# Changing an antibody Fv against a PilZ domain-containing protein

The target is a PilZ domain-containing protein, or possibly one domain of it: MIVEHFSNGDLNLHVCNISAHGFMVDDAHSLSRGDRVIIRLPVVGRIEAYVIWTRDERAGFQFERIIRLDDFVAIIDTLQPNPRLRRNR

The starting antibody Fv has these variable domains: VH: QITLKESGPTLVKPTQTLTLTCTVSGFPVLLADIHWIRQPPGKALEWLGVIFVLGDIDYNAAFMSRLTITKDNSKNQVVLTMNNMDPVDTATYYCARSEGIYPQFDYWGQGTLVTVSS VL: DIQMTQSPSSLSASVGDRVTITCKASQDIRRWLAWYQQKPGKAPKLLIYDASTLHTGVPDRFSGSGYGTDFTFTISSLQPEDIATYFCQQLYSRFPTFGQGTKLEIK

Backbone model:
């Protein structure tokens, strides 16, 4: 996914995990705690996040706000790469 | 009240396939990561793998040729399948939850002992 | 793999004693360490994460400290309900690994 770094421009990062609170990437390079980014997600559009930790080539980002549950479920339905793991509605 | 519970056979013969089900209550499994961990008698806990919210899976490299983790969001269940069981695979098997960017396991099942013997 | 060496393997103490358990990592894991309590026949419970942060609802007699490779878990005043096995977990790497545990008994 494309992540806009406020200082370093666009980064192409692999989002390996997500929650209503934030997301994790597993190909983090040159990211530091406190870095500010914008990620474009389905449903909610552009949302600001901050690097809260880096470890072992991974980085965790906290969203500026907690995503509402209904919006988060819709995000997951859109992002699922495997149809058998999609939410059954 | 958030709970996880492991279920499946308690005795498996060598070479058979083990299937364990983690049934989750009190939260939707689609909103959290579910890990599998085991503890052989008298030994440390061993992490087996995780299925993430988005459905990506990480397996412990030592077991990945024998492991499959799947989930069924409609049943609120995660399933571990482990092929070609051996007596050294005798252990208590646990499922546990982590929540997105927070890697610690905040809720665990009580575990189920699986004995592998003839 | 990051090896976690936990000590002691068992200990006995009296109610009111200060209890200390240590955990050593085979490489620098910074603060990415958790401590769990497991009572016999029960599910493990998270006590401490990020080396020193108490999980919600955990009594403040439990504490943790450390950074890098050497970590300490402390019960400031042992209570009868603290009989359990305690284990550490590193969360630095993609493969979480655990200490073998410390069985705590009361004299």
């Amino acid at each position: 996914m494309i992540v806009e770094h406020f200082s370093n421009g666009d980064l192409n990062l692999h989002v390996c995990n997500i929650s209503a609170h934030g997301f994790m990437v597993d190909d983090a390079h040159s990211l530091s705690r406190g870095d500010r980014v914008i990620i474009r997600l389905p449903v909610v559009g552009r949302i600001e996040a901050y690097v809260i930790w880096t470890r072992d080539e991974r980085a965790g980002f906290q969203f500026e706000r907690i995503i509402r549950l209904d919006d988060f479920v819709a995000i997951i339905d859109t992002l699922q790469p495997n149809p058998r793991l999609r939410r059954n509605r | 009240q958030i709970t996880l519970k492991e279920s499946g056979p308690t005795l498996v013969k060598p070479t058979q396939t083990l299937t364990l089900t983690c049934t989750v209550s009190g939260f939707p499994v689609l909103l959290a990561d579910i890990h599998w961990i085991r503890q052989p008698p008298g030994k440390a806990l061993e992490w087996l793998g995780v299925i993430f919210v988005l459905g990506d899976i990480d397996y412990n490299a030592a077991f990945m040729s024998r492991l499959t983790i799947t989930k069924d969001n409609s049943k609120n269940q995660v399933v571990l399948t482990m092929n070609n069981m051996d007596p050294v695979d005798t252990a208590t098997y646990y499922c546990a939850r982590s929540e997105g960017i927070y890697p610690q396991f905040d809720y665990w099942g009580q575990g189920t002992l699986v004995t592998v013997s003839s | 793999d990051i090896q976690m060496t936990q000590s002691p393997s068992s200990l006995s103490a009296s109610v009111g004693d200060r209890v200390t358990i240590t955990c050593k990592a085979s490489q620098d894991i910074r603060r990415w360490l958790a401590w769990y309590q497991q009572k016999p026949g029960k599910a493990p419970k998270l006590l401490i994460y990020d080396a020193s942060t108490l999980h919600t609802g955990v009594p403040d007699r439990f504490s943790g400290s450390g950074y890098g490779t050497d970590f300490t878990f402390t019960i400031s005043s042992l209570q009868p309900e603290d009989i359990a096995t305690y284990f550490c977990q590193q969360l630095y790497s993609r493969f979480p690994t655990f200490g073998q545990g410390t069985k705590l008994e009361i004299k």

Heavy-chain residues carry the prefix H:, light-chain residues L:, and target residues no prefix. Numbering runs sequentially along each chain and follows no antibody scheme.

The site spans target strands, a helix and nearby loops. At the start, CDR-H1 and CDR-H2 meet the helix around F72 and I76, all three heavy-chain CDRs converge on N17, and the light chain lies against W53, R55 and R58.

All structures and shifts in binding here come from calculation, not experiment. Each variant is built from and compared with the reference, the best design so far.

## H:L30K

Computed binding goes up with H:L30K. The leucine in CDR-H1 rests against R87, whereas the lysine forms a salt bridge with D77 on the target helix. Its neighbour H:L31 also gains contact with V73. A flexible, positive side chain probably suits this spot because it can reach the acid. This variant becomes the reference.

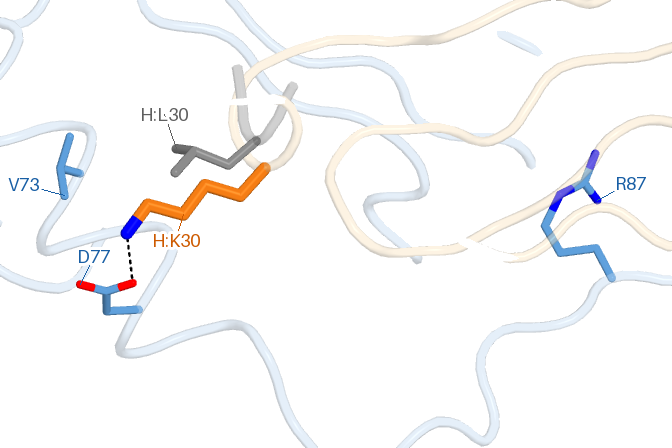
H:L30K is shown with V73, D77 and R87, with the old side chain gray, the new one orange and target residues blue. These views use one predicted model apiece and draw its polar contacts as dashes; the discussion ignores those that don't recur across predictions.

## H:F52Y

The calculation disfavors H:F52Y, in CDR-H2. Either ring lies against N17 and M24, but with tyrosine the backbone hydrogen bond from H:V53 to N17 disappears. H:I101 also loses contact with Q62, and L:R31 is no longer close to R33. The added hydroxyl may shift the loop without earning a hydrogen bond of its own. Phenylalanine stays.

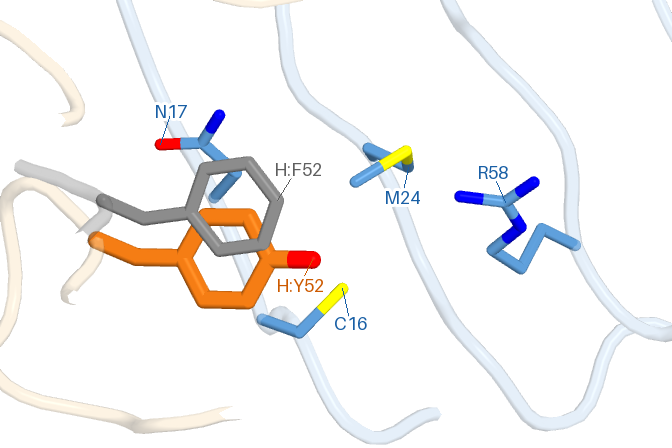
H:F52Y is shown beside target residues C16, N17, M24 and R58.

## H:P28L/H:L31I/L:R94K

Together, H:P28L/H:L31I/L:R94K are favored by the calculation. In CDR-H1, H:P28 has no steady contact, and its replacement only grazes V73. H:L31 lies against F72, V73 and I76, while the isoleucine keeps just F72. In CDR-L3, L:K94 sits against the like-charged R58, as the arginine does.

Elsewhere, H:I101 gains contact with G60 and F61, and H:G100 loses its backbone hydrogen bond to N17. These mixed shifts offer no clear explanation, and no single change can take the credit. All three are carried forward.

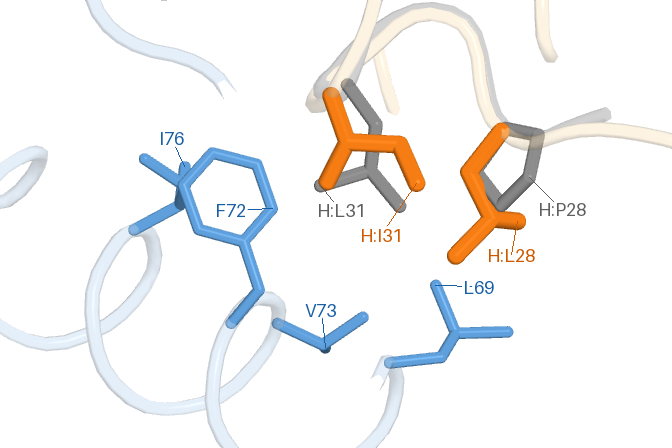
H:L31I and H:P28L appear with target residues L69, F72, V73 and I76.

## H:G55S

H:G55S leaves computed binding about level. The CDR-H2 glycine brushes L85 and R86, and the serine makes similarly faint contact with Q80. The position seems too peripheral for a small hydroxyl to matter, and the reference keeps glycine.

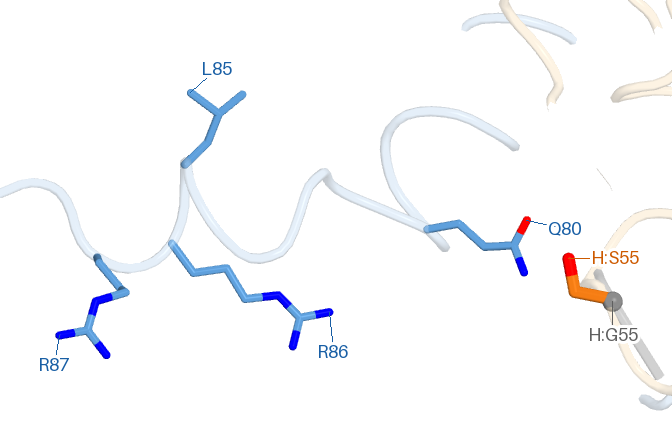
H:G55S is drawn with target residues Q80, L85, R86 and R87.

## H:Y102R

With H:Y102R, computed binding goes down sharply. The CDR-H3 tyrosine rests on H21 and hydrogen-bonds to Q62. The arginine variant cannot be placed reliably on the target, so its contacts are unknown. Plausibly, a flexible cation cannot replace a flat ring with a polar tip here. The change is dropped.

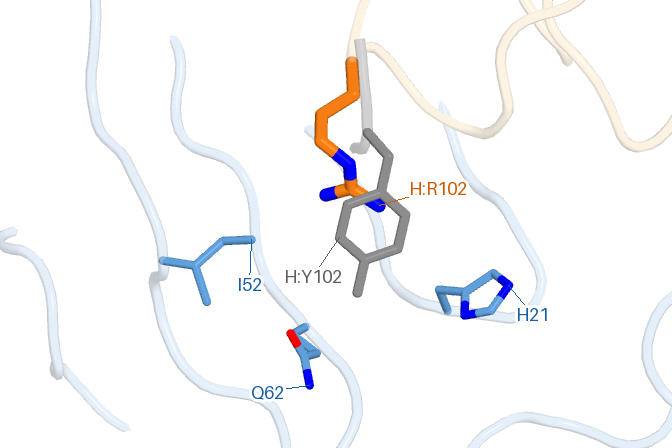
H:Y102R, laid onto the reference's pose, is shown with target residues H21, I52 and Q62.

## H:D33T

The calculation favors H:D33T, in CDR-H1. Both side chains hydrogen-bond to N17, so the visible differences lie around them. H:G100 regains its backbone bond to N17, H:K30 meets I76, and H:I101 meets M24 while losing its backbone bond to W53. H:D56 leaves both C16 and the like-charged D26.

Threonine's compact, branched shape may let the loops settle better around N17. The variant becomes the reference.

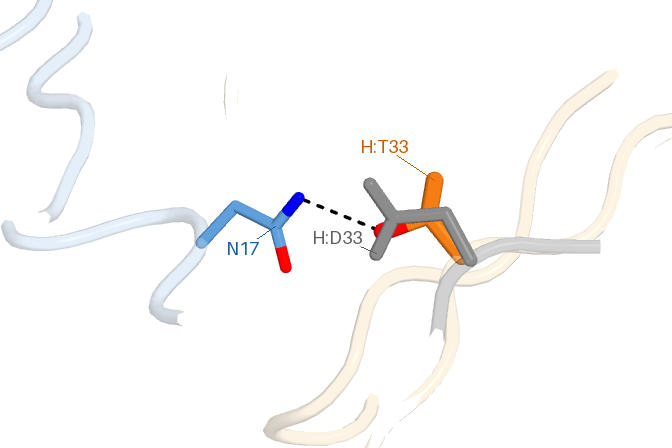
H:D33T is shown next to target residue N17.

## H:D56N/H:G100A/L:K94Y

Computed binding goes up for H:D56N/H:G100A/L:K94Y. In CDR-H2, H:N56 hydrogen-bonds to the backbone of C16, replacing the aspartate's bond to H14. In CDR-H3, H:A100 keeps glycine's backbone bond to N17 and adds close contact with N17, I18 and S19. In CDR-L3, a lysine that only skims D56 and R58 gives way to a tyrosine lying against M24 and R58.

Hydrogen bonds also appear from H:E99 to S19, from the H:I101 backbone to W53, and from H:Y102 to Q62. Meanwhile H:I101 loses I52 and G60, and L:Y92 loses D56. Fuller packing could explain the gain, though this variant alone cannot apportion it. All three changes enter the reference.

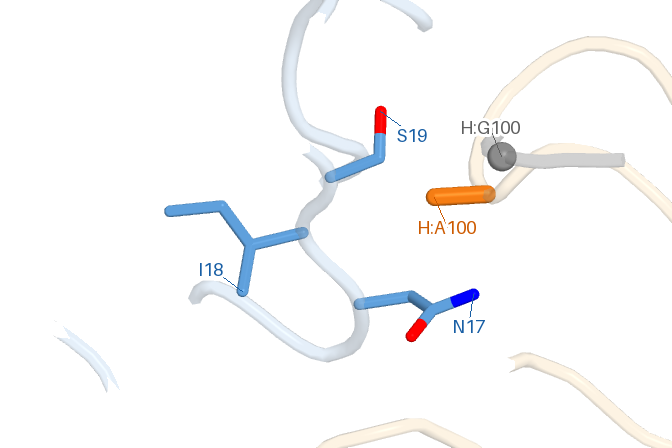
H:G100A is shown with target residues N17, I18 and S19.

## H:F52Q/L:Y92W/L:S93E

The combination H:F52Q/L:Y92W/L:S93E is disfavored by the calculation. H:Q52 still meets N17 but lacks the phenylalanine's contact with M24. In CDR-L3, L:W92 stays against R55 without the tyrosine's backbone hydrogen bond to it. L:E93 finds no steady partner, where serine lightly touches D56.

Either the lost nonpolar cover on M24 or the lost bond could be responsible. None of these changes is kept.

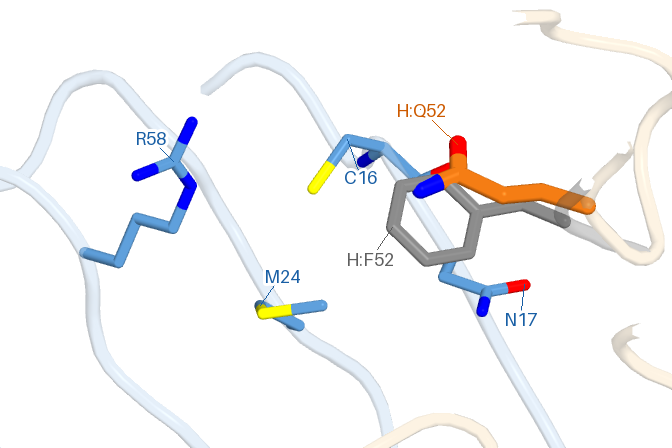
H:F52Q appears with target residues C16, N17, M24 and R58.

## H:L54Q/H:A100Q/H:I101Y

Computed binding falls steeply with H:L54Q/H:A100Q/H:I101Y. In the reference, H:L54 of CDR-H2 lies against I18 and L79, H:A100 fits against N17 through S19, and H:I101 covers G22, F23 and M24. Each also makes a backbone hydrogen bond to the target.

The variant yields no trustworthy bound arrangement. Making the leucine polar while enlarging two closely fitted CDR-H3 residues may spoil the fit, but the effects cannot be separated. The reference stands.

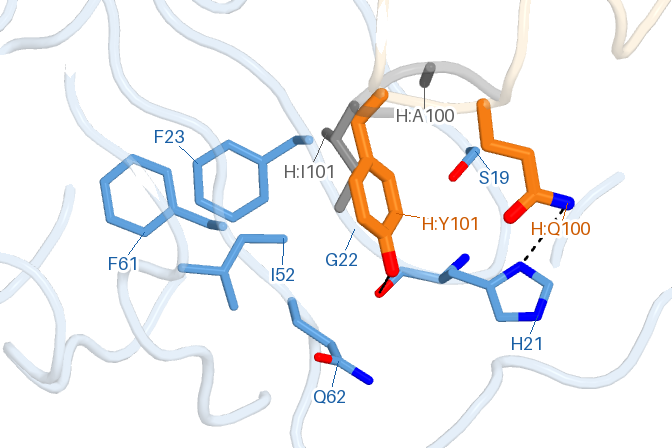
H:I101Y and H:A100Q are drawn with target residues S19, H21, G22, F23, I52, F61 and Q62.

## H:N56D

Restoring aspartate through H:N56D makes little difference to computed binding. The hydrogen bond to the C16 backbone goes, the new acid sits near the like-charged D26, and L:W32 and L:Y92 lose their packing against R55. These losses sound costly, so the contacts do not explain the tie. It suggests that asparagine contributes little to the earlier three-change gain, although H:N56 stays in the reference.

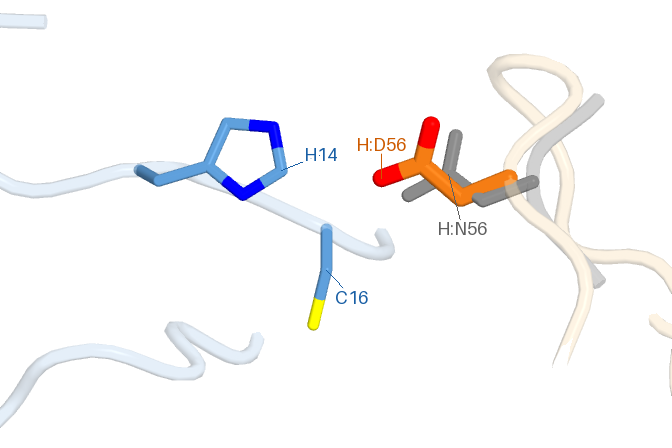
H:N56D is shown near target residues H14 and C16.

## H:T33N

H:T33N is strongly disfavored by the calculation. Asparagine hydrogen-bonds to N17 just as threonine does, but H:V53 loses its backbone bond to N17, and H:I101 trades M24 for Q62.

Aspartate, threonine and asparagine all make the N17 bond, and asparagine is as neutral as threonine. The preference therefore seems to involve shape and its effect on neighbouring loops. Threonine is retained.

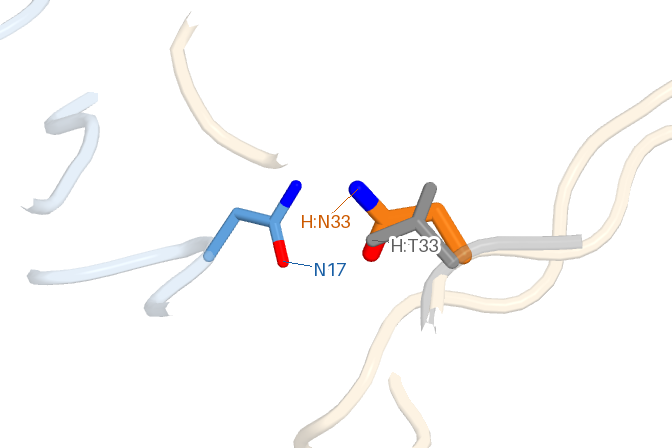
H:T33N is drawn beside target residue N17.

## H:A100G

Computed binding goes far down on reverting to glycine with H:A100G. The backbone hydrogen bond to N17 survives, but the snug contact with N17, I18 and S19 vanishes, while H:I101 picks up I52.

This variant isolates one member of the earlier three-change gain and shows that the alanine matters to the prediction. Its methyl group probably fills a small gap against the strand, and may also stiffen the loop. Alanine stays.

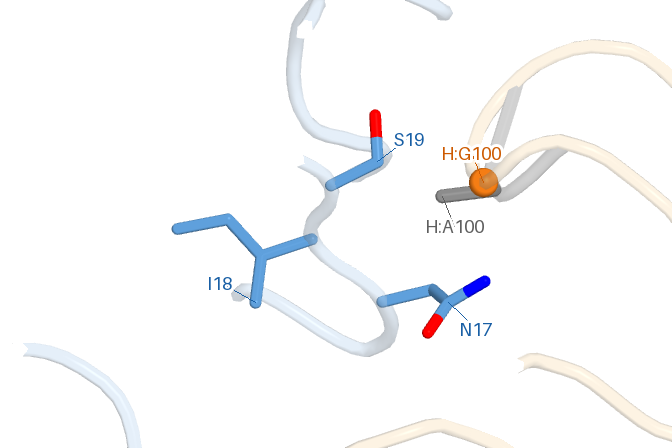
H:A100G appears with target residues N17, I18 and S19.

## H:I101L

The calculation is roughly indifferent to H:I101L. Leucine keeps G22 and F23, exchanges M24 for G60, and lacks the backbone bond to W53. Nearby, H:Y102 gains W53, H:E99 loses its bond to S19, and H:A100 loses packing against N17 and I18. The surface apparently accepts either isomer, perhaps because new contacts offset lost ones. The reference keeps isoleucine.

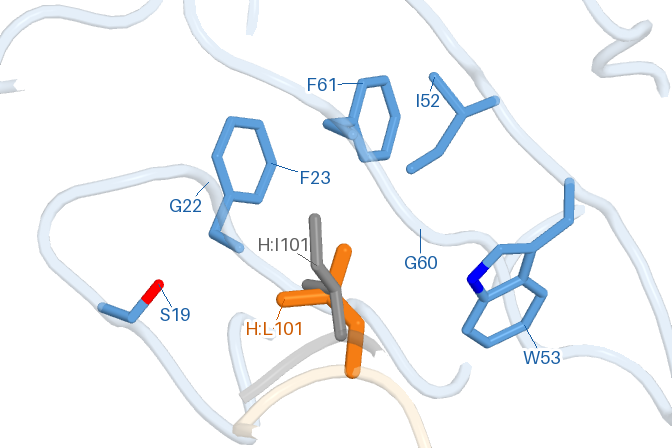
H:I101L is shown among target residues S19, G22, F23, I52, W53, G60 and F61.

## L:R30D

Computed binding holds about steady with the charge reversal L:R30D. Neither side chain at this CDR-L1 position has a lasting target contact in this comparison, which probably explains the tolerance. Across the interface, H:E99 and H:Y102 lose their bonds to S19 and Q62, and H:I101 loses G22, without evident cost. The change is not adopted.

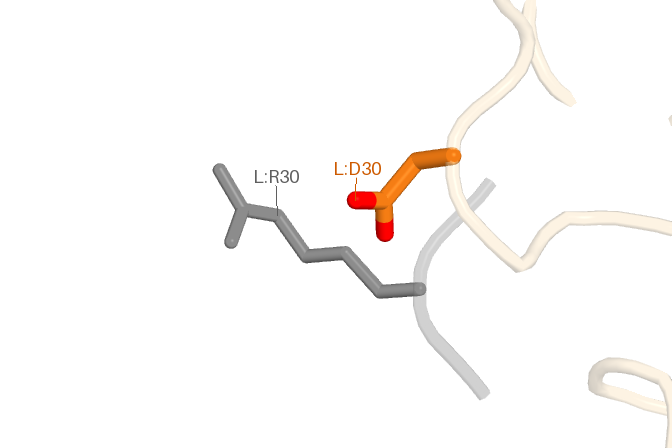
L:R30D is shown with no target residue close enough to draw.

## H:D58Q/H:E99Y/L:L91Y

The calculation heavily disfavors H:D58Q/H:E99Y/L:L91Y. In CDR-H2, the salt bridge from H:D58 to the target's R58 becomes a hydrogen bond from glutamine. H:E99 bonds to S19 and H21 and lies against the latter, while L:L91 makes a backbone bond to R55. Neither replacement tyrosine holds a steady contact.

Neighbouring CDR-H3 contacts with N17, G22 and Q62 also thin out. H:Y102 gains W53 and L:S93 gains R55, while L:R30 approaches the like-charged R33. Losing well-paired acids is a plausible cause, but the added bulk could matter too. The reference is unchanged.

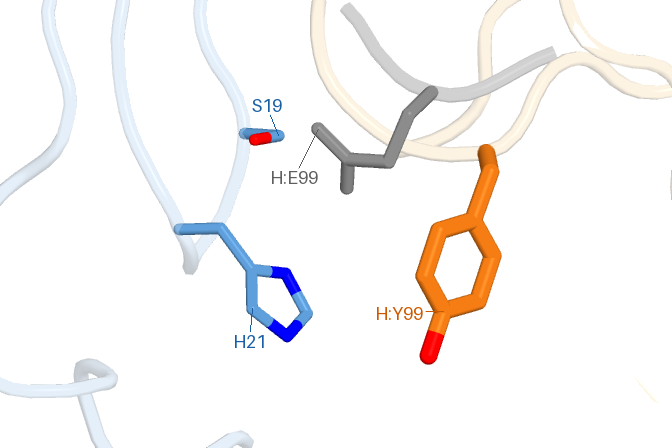
H:E99Y is drawn with target residues S19 and H21.

## The resulting design

The best design overall carries H:P28L/H:L30K/H:L31I/H:D33T/H:D56N/H:G100A/L:R94Y. Its computed binding is far above that of the start, and its interface is predicted with confidence.

Its sequence is: VH: QITLKESGPTLVKPTQTLTLTCTVSGFLVKIATIHWIRQPPGKALEWLGVIFVLGNIDYNAAFMSRLTITKDNSKNQVVLTMNNMDPVDTATYYCARSEAIYPQFDYWGQGTLVTVSS VL: DIQMTQSPSSLSASVGDRVTITCKASQDIRRWLAWYQQKPGKAPKLLIYDASTLHTGVPDRFSGSGYGTDFTFTISSLQPEDIATYFCQQLYSYFPTFGQGTKLEIK

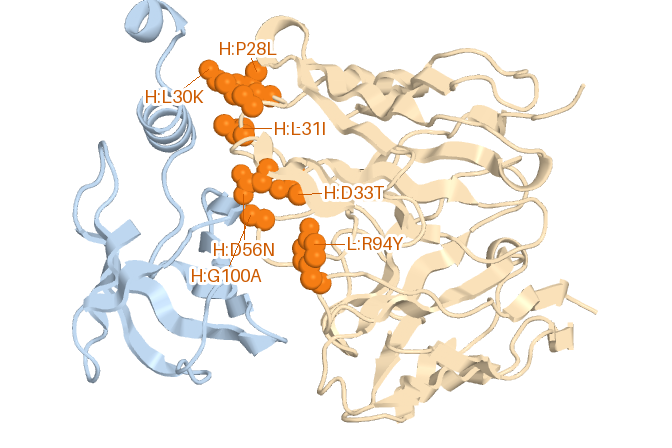
The whole final complex is shown with the target pale blue, the binder pale orange and side chains that differ from the start as orange spheres.

## What this target wants from a binder

The predictions favor a close fit around the N17 strand. Single changes support alanine over glycine at H:100, threonine over aspartate or asparagine at H:33, and phenylalanine over tyrosine at H:52. Beside this core, they accept isoleucine or leucine at H:101 and much prefer tyrosine to arginine at H:102.

Along the target helix, they favor lysine at H:30, within reach of D77, while nonpolar H:I31, H:V53 and H:L54 cover F72, I76 and L79. The favored model also pairs H:D58 with R58 and H:E99 with S19 and H21, and lays aromatic L:W32, L:Y92 and L:Y94 across W53, R55 and R58. Apart from the lysine, these residues are not tested singly, so their individual worth is less certain.

The single changes tried at H:55, H:56 and L:30 make little computed difference. The predictions argue against removing the H:A100 methyl group or assuming that a similar side chain will serve near N17. More tentatively, they argue against crowding CDR-H3, making nonpolar contacts polar, or giving up the paired acids.